A lone histidine projects from a helix of the target, a viral tail protein, at a site where leucines and alanines lie among polar and charged side chains. A nanobody directed at this site was edited stepwise, each mutant being made from the running best. All structures, and all verdicts on whether binding rose, fell or held, were computed rather than measured.

Target sequence: MTKNNPYAQFASDTNAEKEGIWINYDLFRVLLARAGGSNAAYLKAADRKHRAMRRQGSQGVIALQRLARELLVEACIKDWQVRSEDGTFLPNTIQLPDGTIAPFNKENVEAVIFAMPNLADALNAEANNEQLYLAEELQEEAGN

Starting nanobody: EVQLVESGGGLVQAGGSLRLSCVASGITSSRFFMAWYRQPPGNERDWVATILNELLFYADSVKGRFTVSRDNAKNTLYLQMNSLEPEDTATYYCWDNANNIWGQGTLVTVSS

Modelled complex:
Amino acid sequence: MTKNNPYAQFASDTNAEKEGIWINYDLFRVLLARAGGSNAAYLKAADRKHRAMRRQGSQGVIALQRLARELLVEACIKDWQVRSEDGTFLPNTIQLPDGTIAPFNKENVEAVIFAMPNLADALNAEANNEQLYLAEELQEEAGN
Amino acid sequence: EVQLVESGGGLVQAGGSLRLSCVASGITSSRFFMAWYRQPPGNERDWVATILNELLFYADSVKGRFTVSRDNAKNTLYLQMNSLEPEDTATYYCWDNANNIWGQGTLVTVSS
């Protein structure tokens, strides 16, 4: 039973924002928390990393792009799963750029994100899309 | 296709004010992570200000004089520039992190 909230269609799912939603690609999926909103870890990391960037005097385009990818890894990418031969997703796995299937951890995620800029940009765009984290949108997805 | 278009540049006397706009088109998602840069004549592009979600950051040279704001309904990022100085003369660019794109720039000239 949905809540009697006249603004229900604009209500965010705060758990999804903090813990993530699955973003499905053909051969893998990523559990992706929101880059903002209720995800306090993102905001805290953003503030810390931007201040560090200023202290180093490194504020060019490349530095800002690196900041965005570091935030994605630290605060948004919560899990990763590779699709097996039988079509099921393997828990806590990631495929490295050399093709190796490896455990999901920060080091391995960084290796992929920094080697695969188009994937990094796609995930960043998804994490910044507040529409994906609305409660009614997530109920619609679950009904599939 | 995503485009950023800066406007609002022009000639202004020292001590004056200008408001720059950066209008995003071709995309409907909100823009959390954007920045203003400027390129003084004959120099490299310098960082001016960043908006990152609720956070605003300013270069020391513009802090207290420049203000960034955003109007999500119009998909527009603003740079309010007050107490302009001749050293603020530059082409001003906006940058969008999500699409990694730049606008074409708008020229600001501050005369003494």

Numbering is sequential along each chain and follows no antibody scheme. In the starting model, the histidine, target His50, was surrounded by binder Trp47, Thr50 and Phe57, with Thr50 supplying a hydrogen bond. Binder Phe33, Tyr37, Trp95 and Trp102 covered the largely nonpolar target surface from Val61 to Ala68, while binder Asp60 formed a salt bridge with target Arg54.

## Mutant 1: L55E

The L55E mutant's affinity for the target was estimated to be far lower than that of the starting design, which was retained. Binder Leu55, in CDR2, had rested against target Asp47. Glutamate probably brought like charges together while removing nonpolar surface, although no reliable complex emerged to show this.

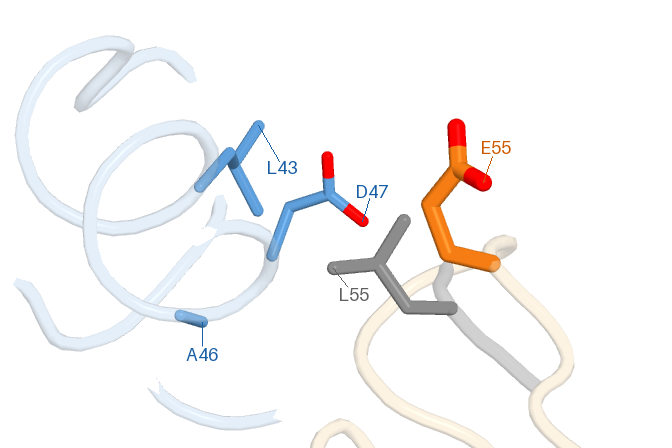
L55E beside target Leu43, Ala46 and Asp47, with the old side chain gray, the new one orange and target residues blue. Here and below, any dashes link polar atoms that lie close in one sampled model; the text follows the consensus of the predictions, so the two can differ.

## Mutant 2: F57V+Y58N

When F57V+Y58N was applied, binding was expected to weaken, and the pair was dropped. In CDR2, Phe57 had lain against target His50, and the backbone of Tyr58 had hydrogen-bonded to target Arg54. The mutant could not be placed with confidence. Since asparagine offers the same backbone, losing the ring beside the histidine was the likelier cause.

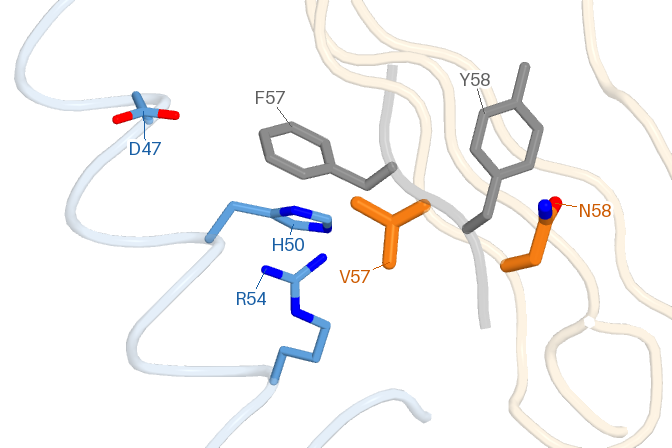
F57V+Y58N with target Asp47, His50 and Arg54.

## Mutant 3: Y58M

Y58M seemed to leave predicted affinity intact, and it was not adopted. Methionine kept the backbone hydrogen bond to target Arg54, although binder Phe33 lost contact with target Leu67. The tyrosine ring therefore appeared dispensable, as is common where a residue binds through its main chain.

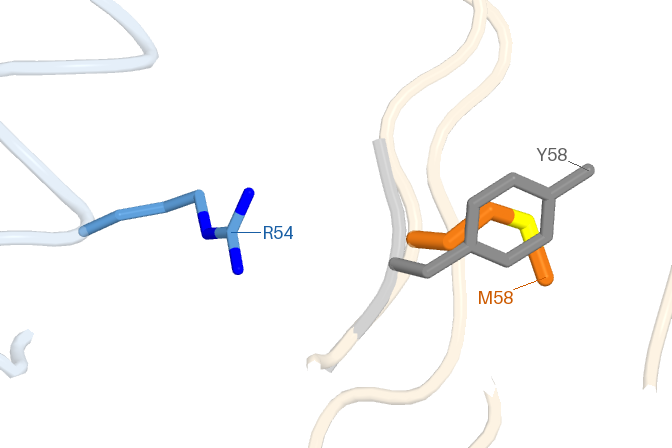
Y58M with target Arg54.

## Mutant 4: F33Y+F57T

F33Y+F57T was predicted to leave the nanobody far less able to bind, so the starting design stood. Phe33, in CDR1, had nestled among target Leu64, Leu67 and Ala68, where an added hydroxyl might be costly to bury. Threonine also removed the ring beside target His50. With no dependable model of the complex, either edit or both could have been responsible.

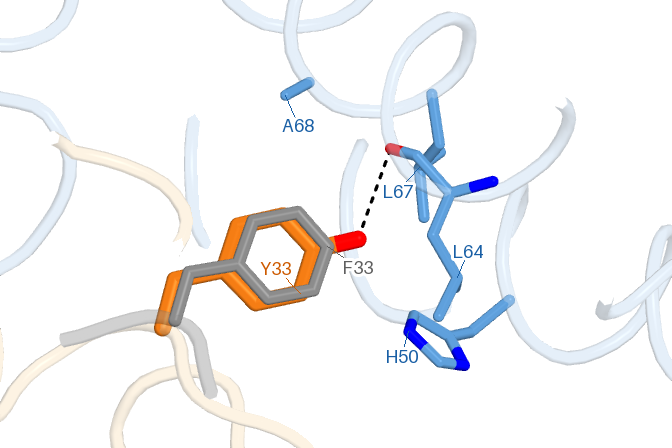
F33Y among target His50, Leu64, Leu67 and Ala68.

## Mutant 5: F32H+E54V

Grafting F32H+E54V onto the starting design improved its modelled grip, making this mutant the running best. In CDR1, Phe32 had simply leaned on target Asn128. Histidine hydrogen-bonded to that residue and to the backbone of target Ala35, and also met target Tyr42. In CDR2, Glu54 had lacked a steady partner, whereas valine grazed target Leu43.

Binder Ser30 gained a main-chain hydrogen bond with target Asn128, and binder Leu55 reached target Leu43. Better polar pairing and a more hydrophobic CDR2 were both plausible contributors, but their effects were not separated.

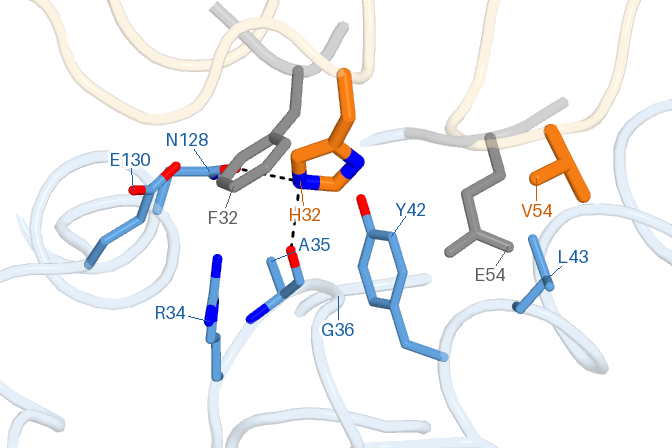
F32H+E54V with target residues including Ala35, Tyr42, Leu43 and Asn128.

## Mutant 6: T50V+L52W

The affinity of the T50V+L52W mutant was estimated to be far below that of the running best, and both CDR2 edits were discarded. Valine resembles threonine in shape but lacks its hydroxyl, and it gave up the hydrogen bond and packing with target His50 for contact with target Leu64. Where Leu52 had touched target Ala46, tryptophan also reached target His50, Leu67 and Leu71.

The framework gained contacts around target Gly60, but binder His32 lost its hydrogen bonds. This suggested that the added bulk, the missing hydroxyl or both had shifted the nanobody unfavorably.

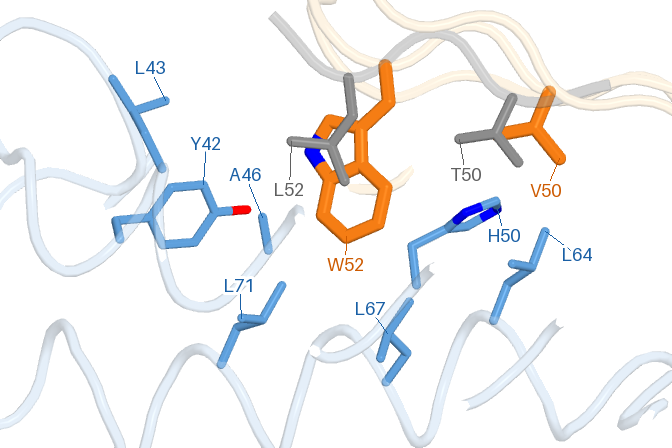
T50V+L52W with target residues including Ala46, His50, Leu64, Leu67 and Leu71.

## Mutant 7: S29Y+F57L

With S29Y+F57L applied, binding was expected to weaken sharply, and neither edit was kept. Ser29, in CDR1, had touched target Asn128, while Phe57 had lain against target His50 and Arg51. No trustworthy arrangement was found for the mutant. Tyrosine may have crowded the asparagine, or leucine may have been a poor substitute for a flat ring.

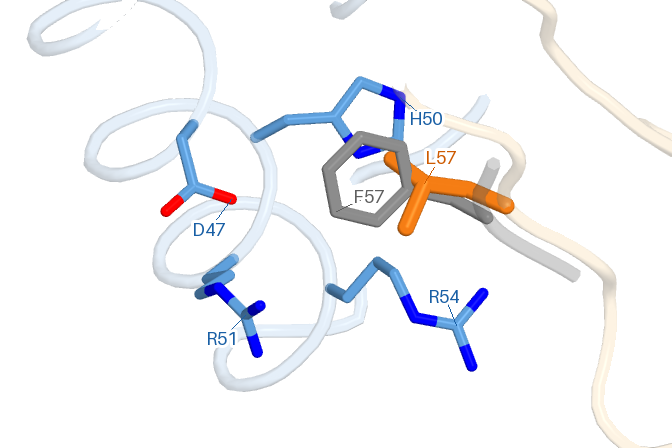
F57L with target Asp47, His50, Arg51 and Arg54.

## Mutant 8: A98F

A98F seemed to enhance computed affinity and was carried forward. Ala98, in CDR3, had contacted only target Asn128, whereas phenylalanine also covered target Asn124, a helical turn away. The ring probably helped by spanning surface that a methyl group could not reach.

Other contacts shifted too. Binder His32 left target Ala35 and Tyr42 and settled against target Asn128, and binder Ser30 lost its main-chain bond. Binder Asn53 and Tyr37 gained hydrogen bonds to the backbone of target Ala35 and Gln59, respectively.

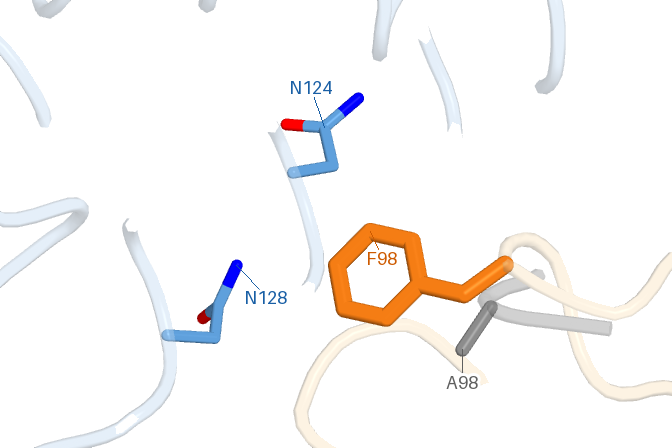
A98F with target Asn124 and Asn128, the old binder laid onto the new pose.

## Mutant 9: H32N+L52I

H32N+L52I was predicted to leave the nanobody better able to bind, and it became the running best. Asn32 hydrogen-bonded to target Asn128, against which histidine had by then only rested. Ile52 kept leucine's contact with target Ala46 and added target Tyr42. Amide pairing and a better-fitting branched side chain could each explain the gain.

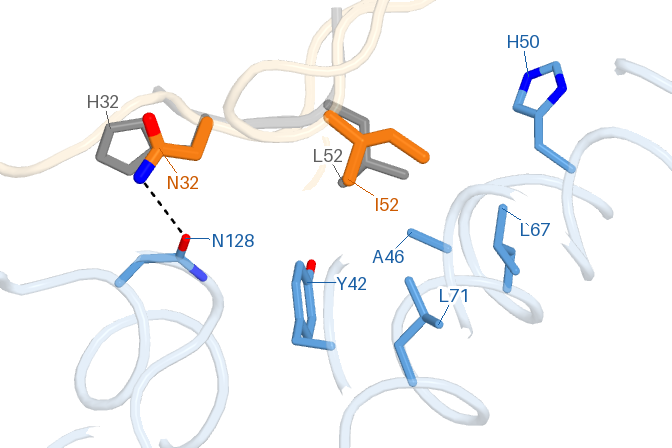
H32N+L52I with target residues including Tyr42, Ala46 and Asn128.

## Mutant 10: T50L+A59Y

Grafting T50L+A59Y onto the running best greatly loosened its modelled grip, and the pair was rejected. Like valine earlier, Leu50 abandoned target His50 for target Leu64. Ala59, in CDR2, had brushed target Arg54, whereas tyrosine lay against target Gln59. Despite new contacts elsewhere, binder Asn32 and Tyr37 lost their bonds to target Asn128 and Gln59, respectively. The result again implicated the Thr50 hydroxyl, though that residue was never edited alone.

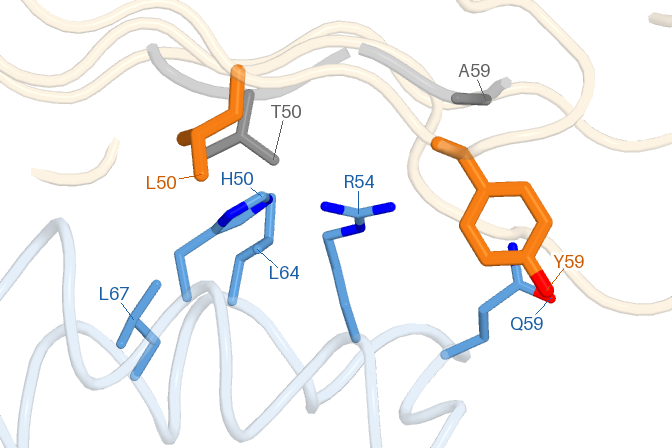
T50L+A59Y with target His50, Arg54, Gln59, Leu64 and Leu67.

## Mutant 11: V54A+N97S

The V54A+N97S mutant's affinity was estimated to be lower than that of the running best, which was retained. Alanine lost the contact that Val54 had made with target Leu43. Asn97, in CDR3, had hydrogen-bonded to the backbone of target Leu64 and rested on target Gln65, but serine only skimmed target Ala68. Both replacements were apparently too short, and new contacts by binder Phe33 and Tyr37 did not compensate.

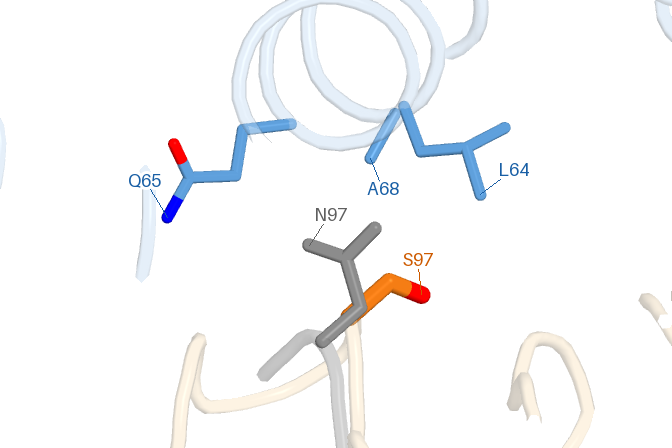
N97S with target Leu64, Gln65 and Ala68.

## Mutant 12: A35P

When A35P was applied, binding was expected to weaken greatly, and alanine stayed. Binder Ala35, at the end of CDR1, had made only glancing contact with target Leu64, too little to explain the result, and the mutant yielded no reliable complex. Proline, which restricts the backbone and lacks an amide hydrogen, may have distorted the strand carrying binder Phe33 and Tyr37.

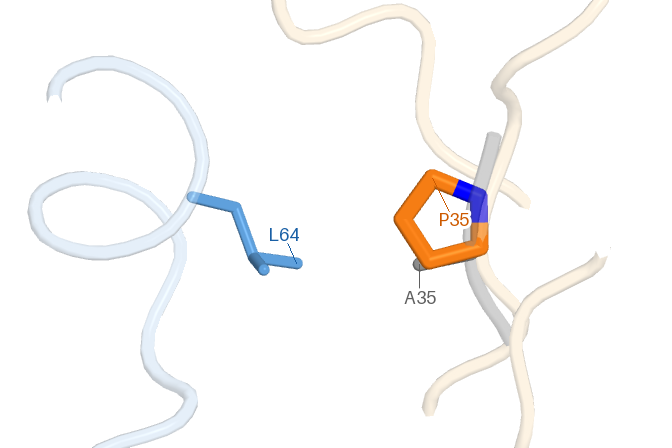
A35P near target Leu64, with the mutant laid onto the earlier design's pose.

## Mutant 13: A35W

A35W seemed to diminish predicted affinity severely and was also set aside. Exchanging the methyl group near target Leu64 for an indole left the nanobody without a convincing placement. There was probably no room for so large a ring among the neighboring binder side chains.

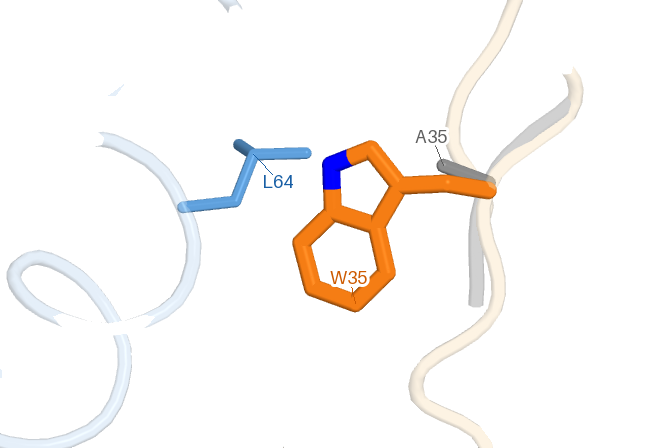
A35W near target Leu64, with the mutant superimposed on the earlier design's pose.

## Mutant 14: I52F

I52F was predicted to leave the nanobody much less able to bind, so isoleucine remained. Ile52 had fitted against target Tyr42 and Ala46, whereas the mutant's binding position was uncertain. Together with the earlier mutant containing L52W, this suggested a space suited to a medium aliphatic side chain and too tight for an aromatic one.

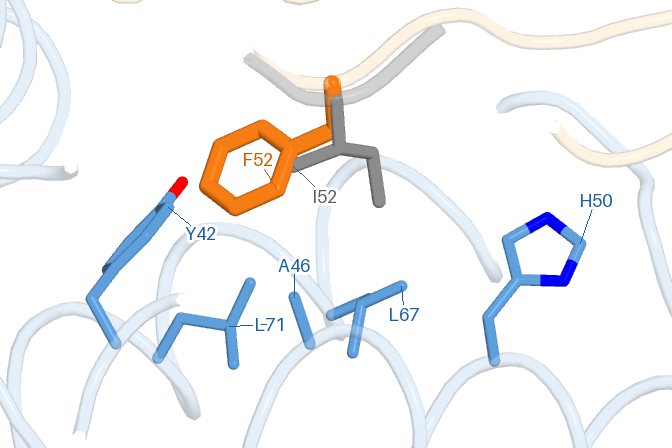
I52F near target Tyr42, Ala46, His50, Leu67 and Leu71, with the mutant laid onto the earlier design's pose.

## Mutant 15: N32T+A59D

Grafting N32T+A59D onto the running best left its modelled grip essentially unchanged, and the pair was not adopted. Threonine preserved the hydrogen bond to target Asn128 and also pressed against it, suggesting that either small polar residue could serve. Asp59 lost alanine's marginal contact with target Arg54 and found no lasting partner.

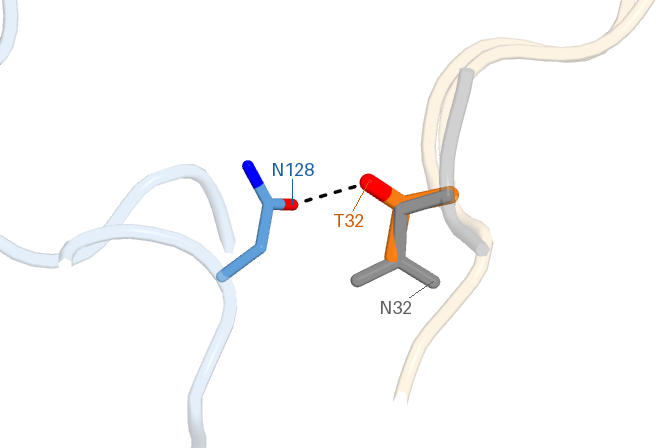
N32T with target Asn128.

## Mutant 16: Y58W

The Y58W mutant's affinity was estimated to be close to that of the running best, which stayed in place. Tryptophan kept the backbone hydrogen bond to target Arg54, as methionine had, again implying that this side chain mattered little. A new hydrogen bond between binder Ser30 and target Glu130 brought no evident benefit.

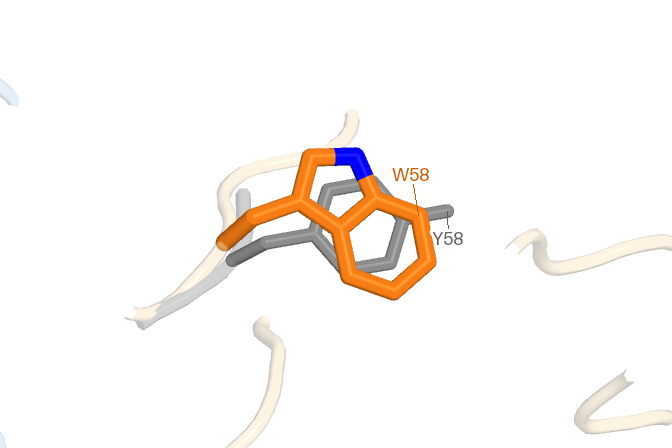
Y58W, with no target residue close enough to be drawn.

## The final design

The best design overall was mutant 9, which differed from the start by F32N+L52I+E54V+A98F. It was predicted to bind far better than the starting nanobody, and its interface was modelled with confidence.

Final sequence: EVQLVESGGGLVQAGGSLRLSCVASGITSSRNFMAWYRQPPGNERDWVATIINVLLFYADSVKGRFTVSRDNAKNTLYLQMNSLEPEDTATYYCWDNFNNIWGQGTLVTVSS

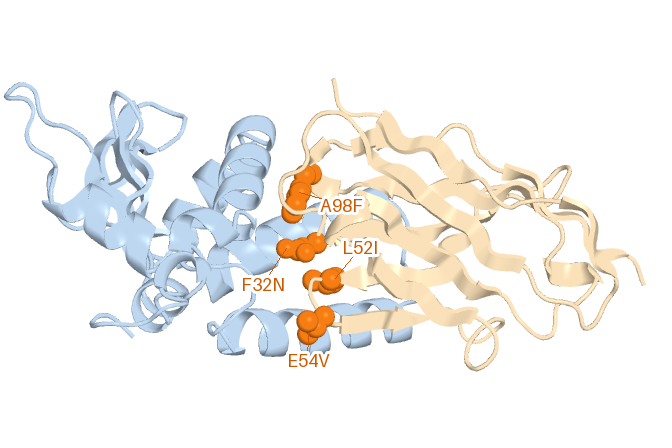
The whole final complex, with the target pale blue, the binder pale orange and side chains that differ from the start as orange spheres.

## What the target wants from a binder

The predictions favored enclosing target His50 with binder Trp47, a hydrogen-bonding Thr50 and an aromatic Phe57. Every mutant that replaced Thr50 or Phe57 fared worse, although each carried a second edit. Binder Phe33, Tyr37, Trp95 and Trp102 covered the target helix from Val61 to Ala68, supported by hydrogen bonds from binder Asn97 and Asn100, while binder Asp60 paired with target Arg54. Most of these were never edited, so their importance was inferred from contacts.

Facing target Tyr42, Leu43 and Ala46, the models favored medium aliphatic side chains at binder positions 52, 54 and 55. Around target Asn124 and Asn128, they favored a small hydrogen-bonding residue at binder position 32 and phenylalanine at 98, the only gain traced to a single edit. Binder position 58 acted through its backbone and accepted methionine or tryptophan.

The predictions argued against an acidic residue at binder position 55, aromatic bulk at 52 and proline or tryptophan at 35. Less directly, they argued against adding a hydroxyl at 33, shortening 54 and 97 together, or removing the hydroxyl at 50 or the ring at 57.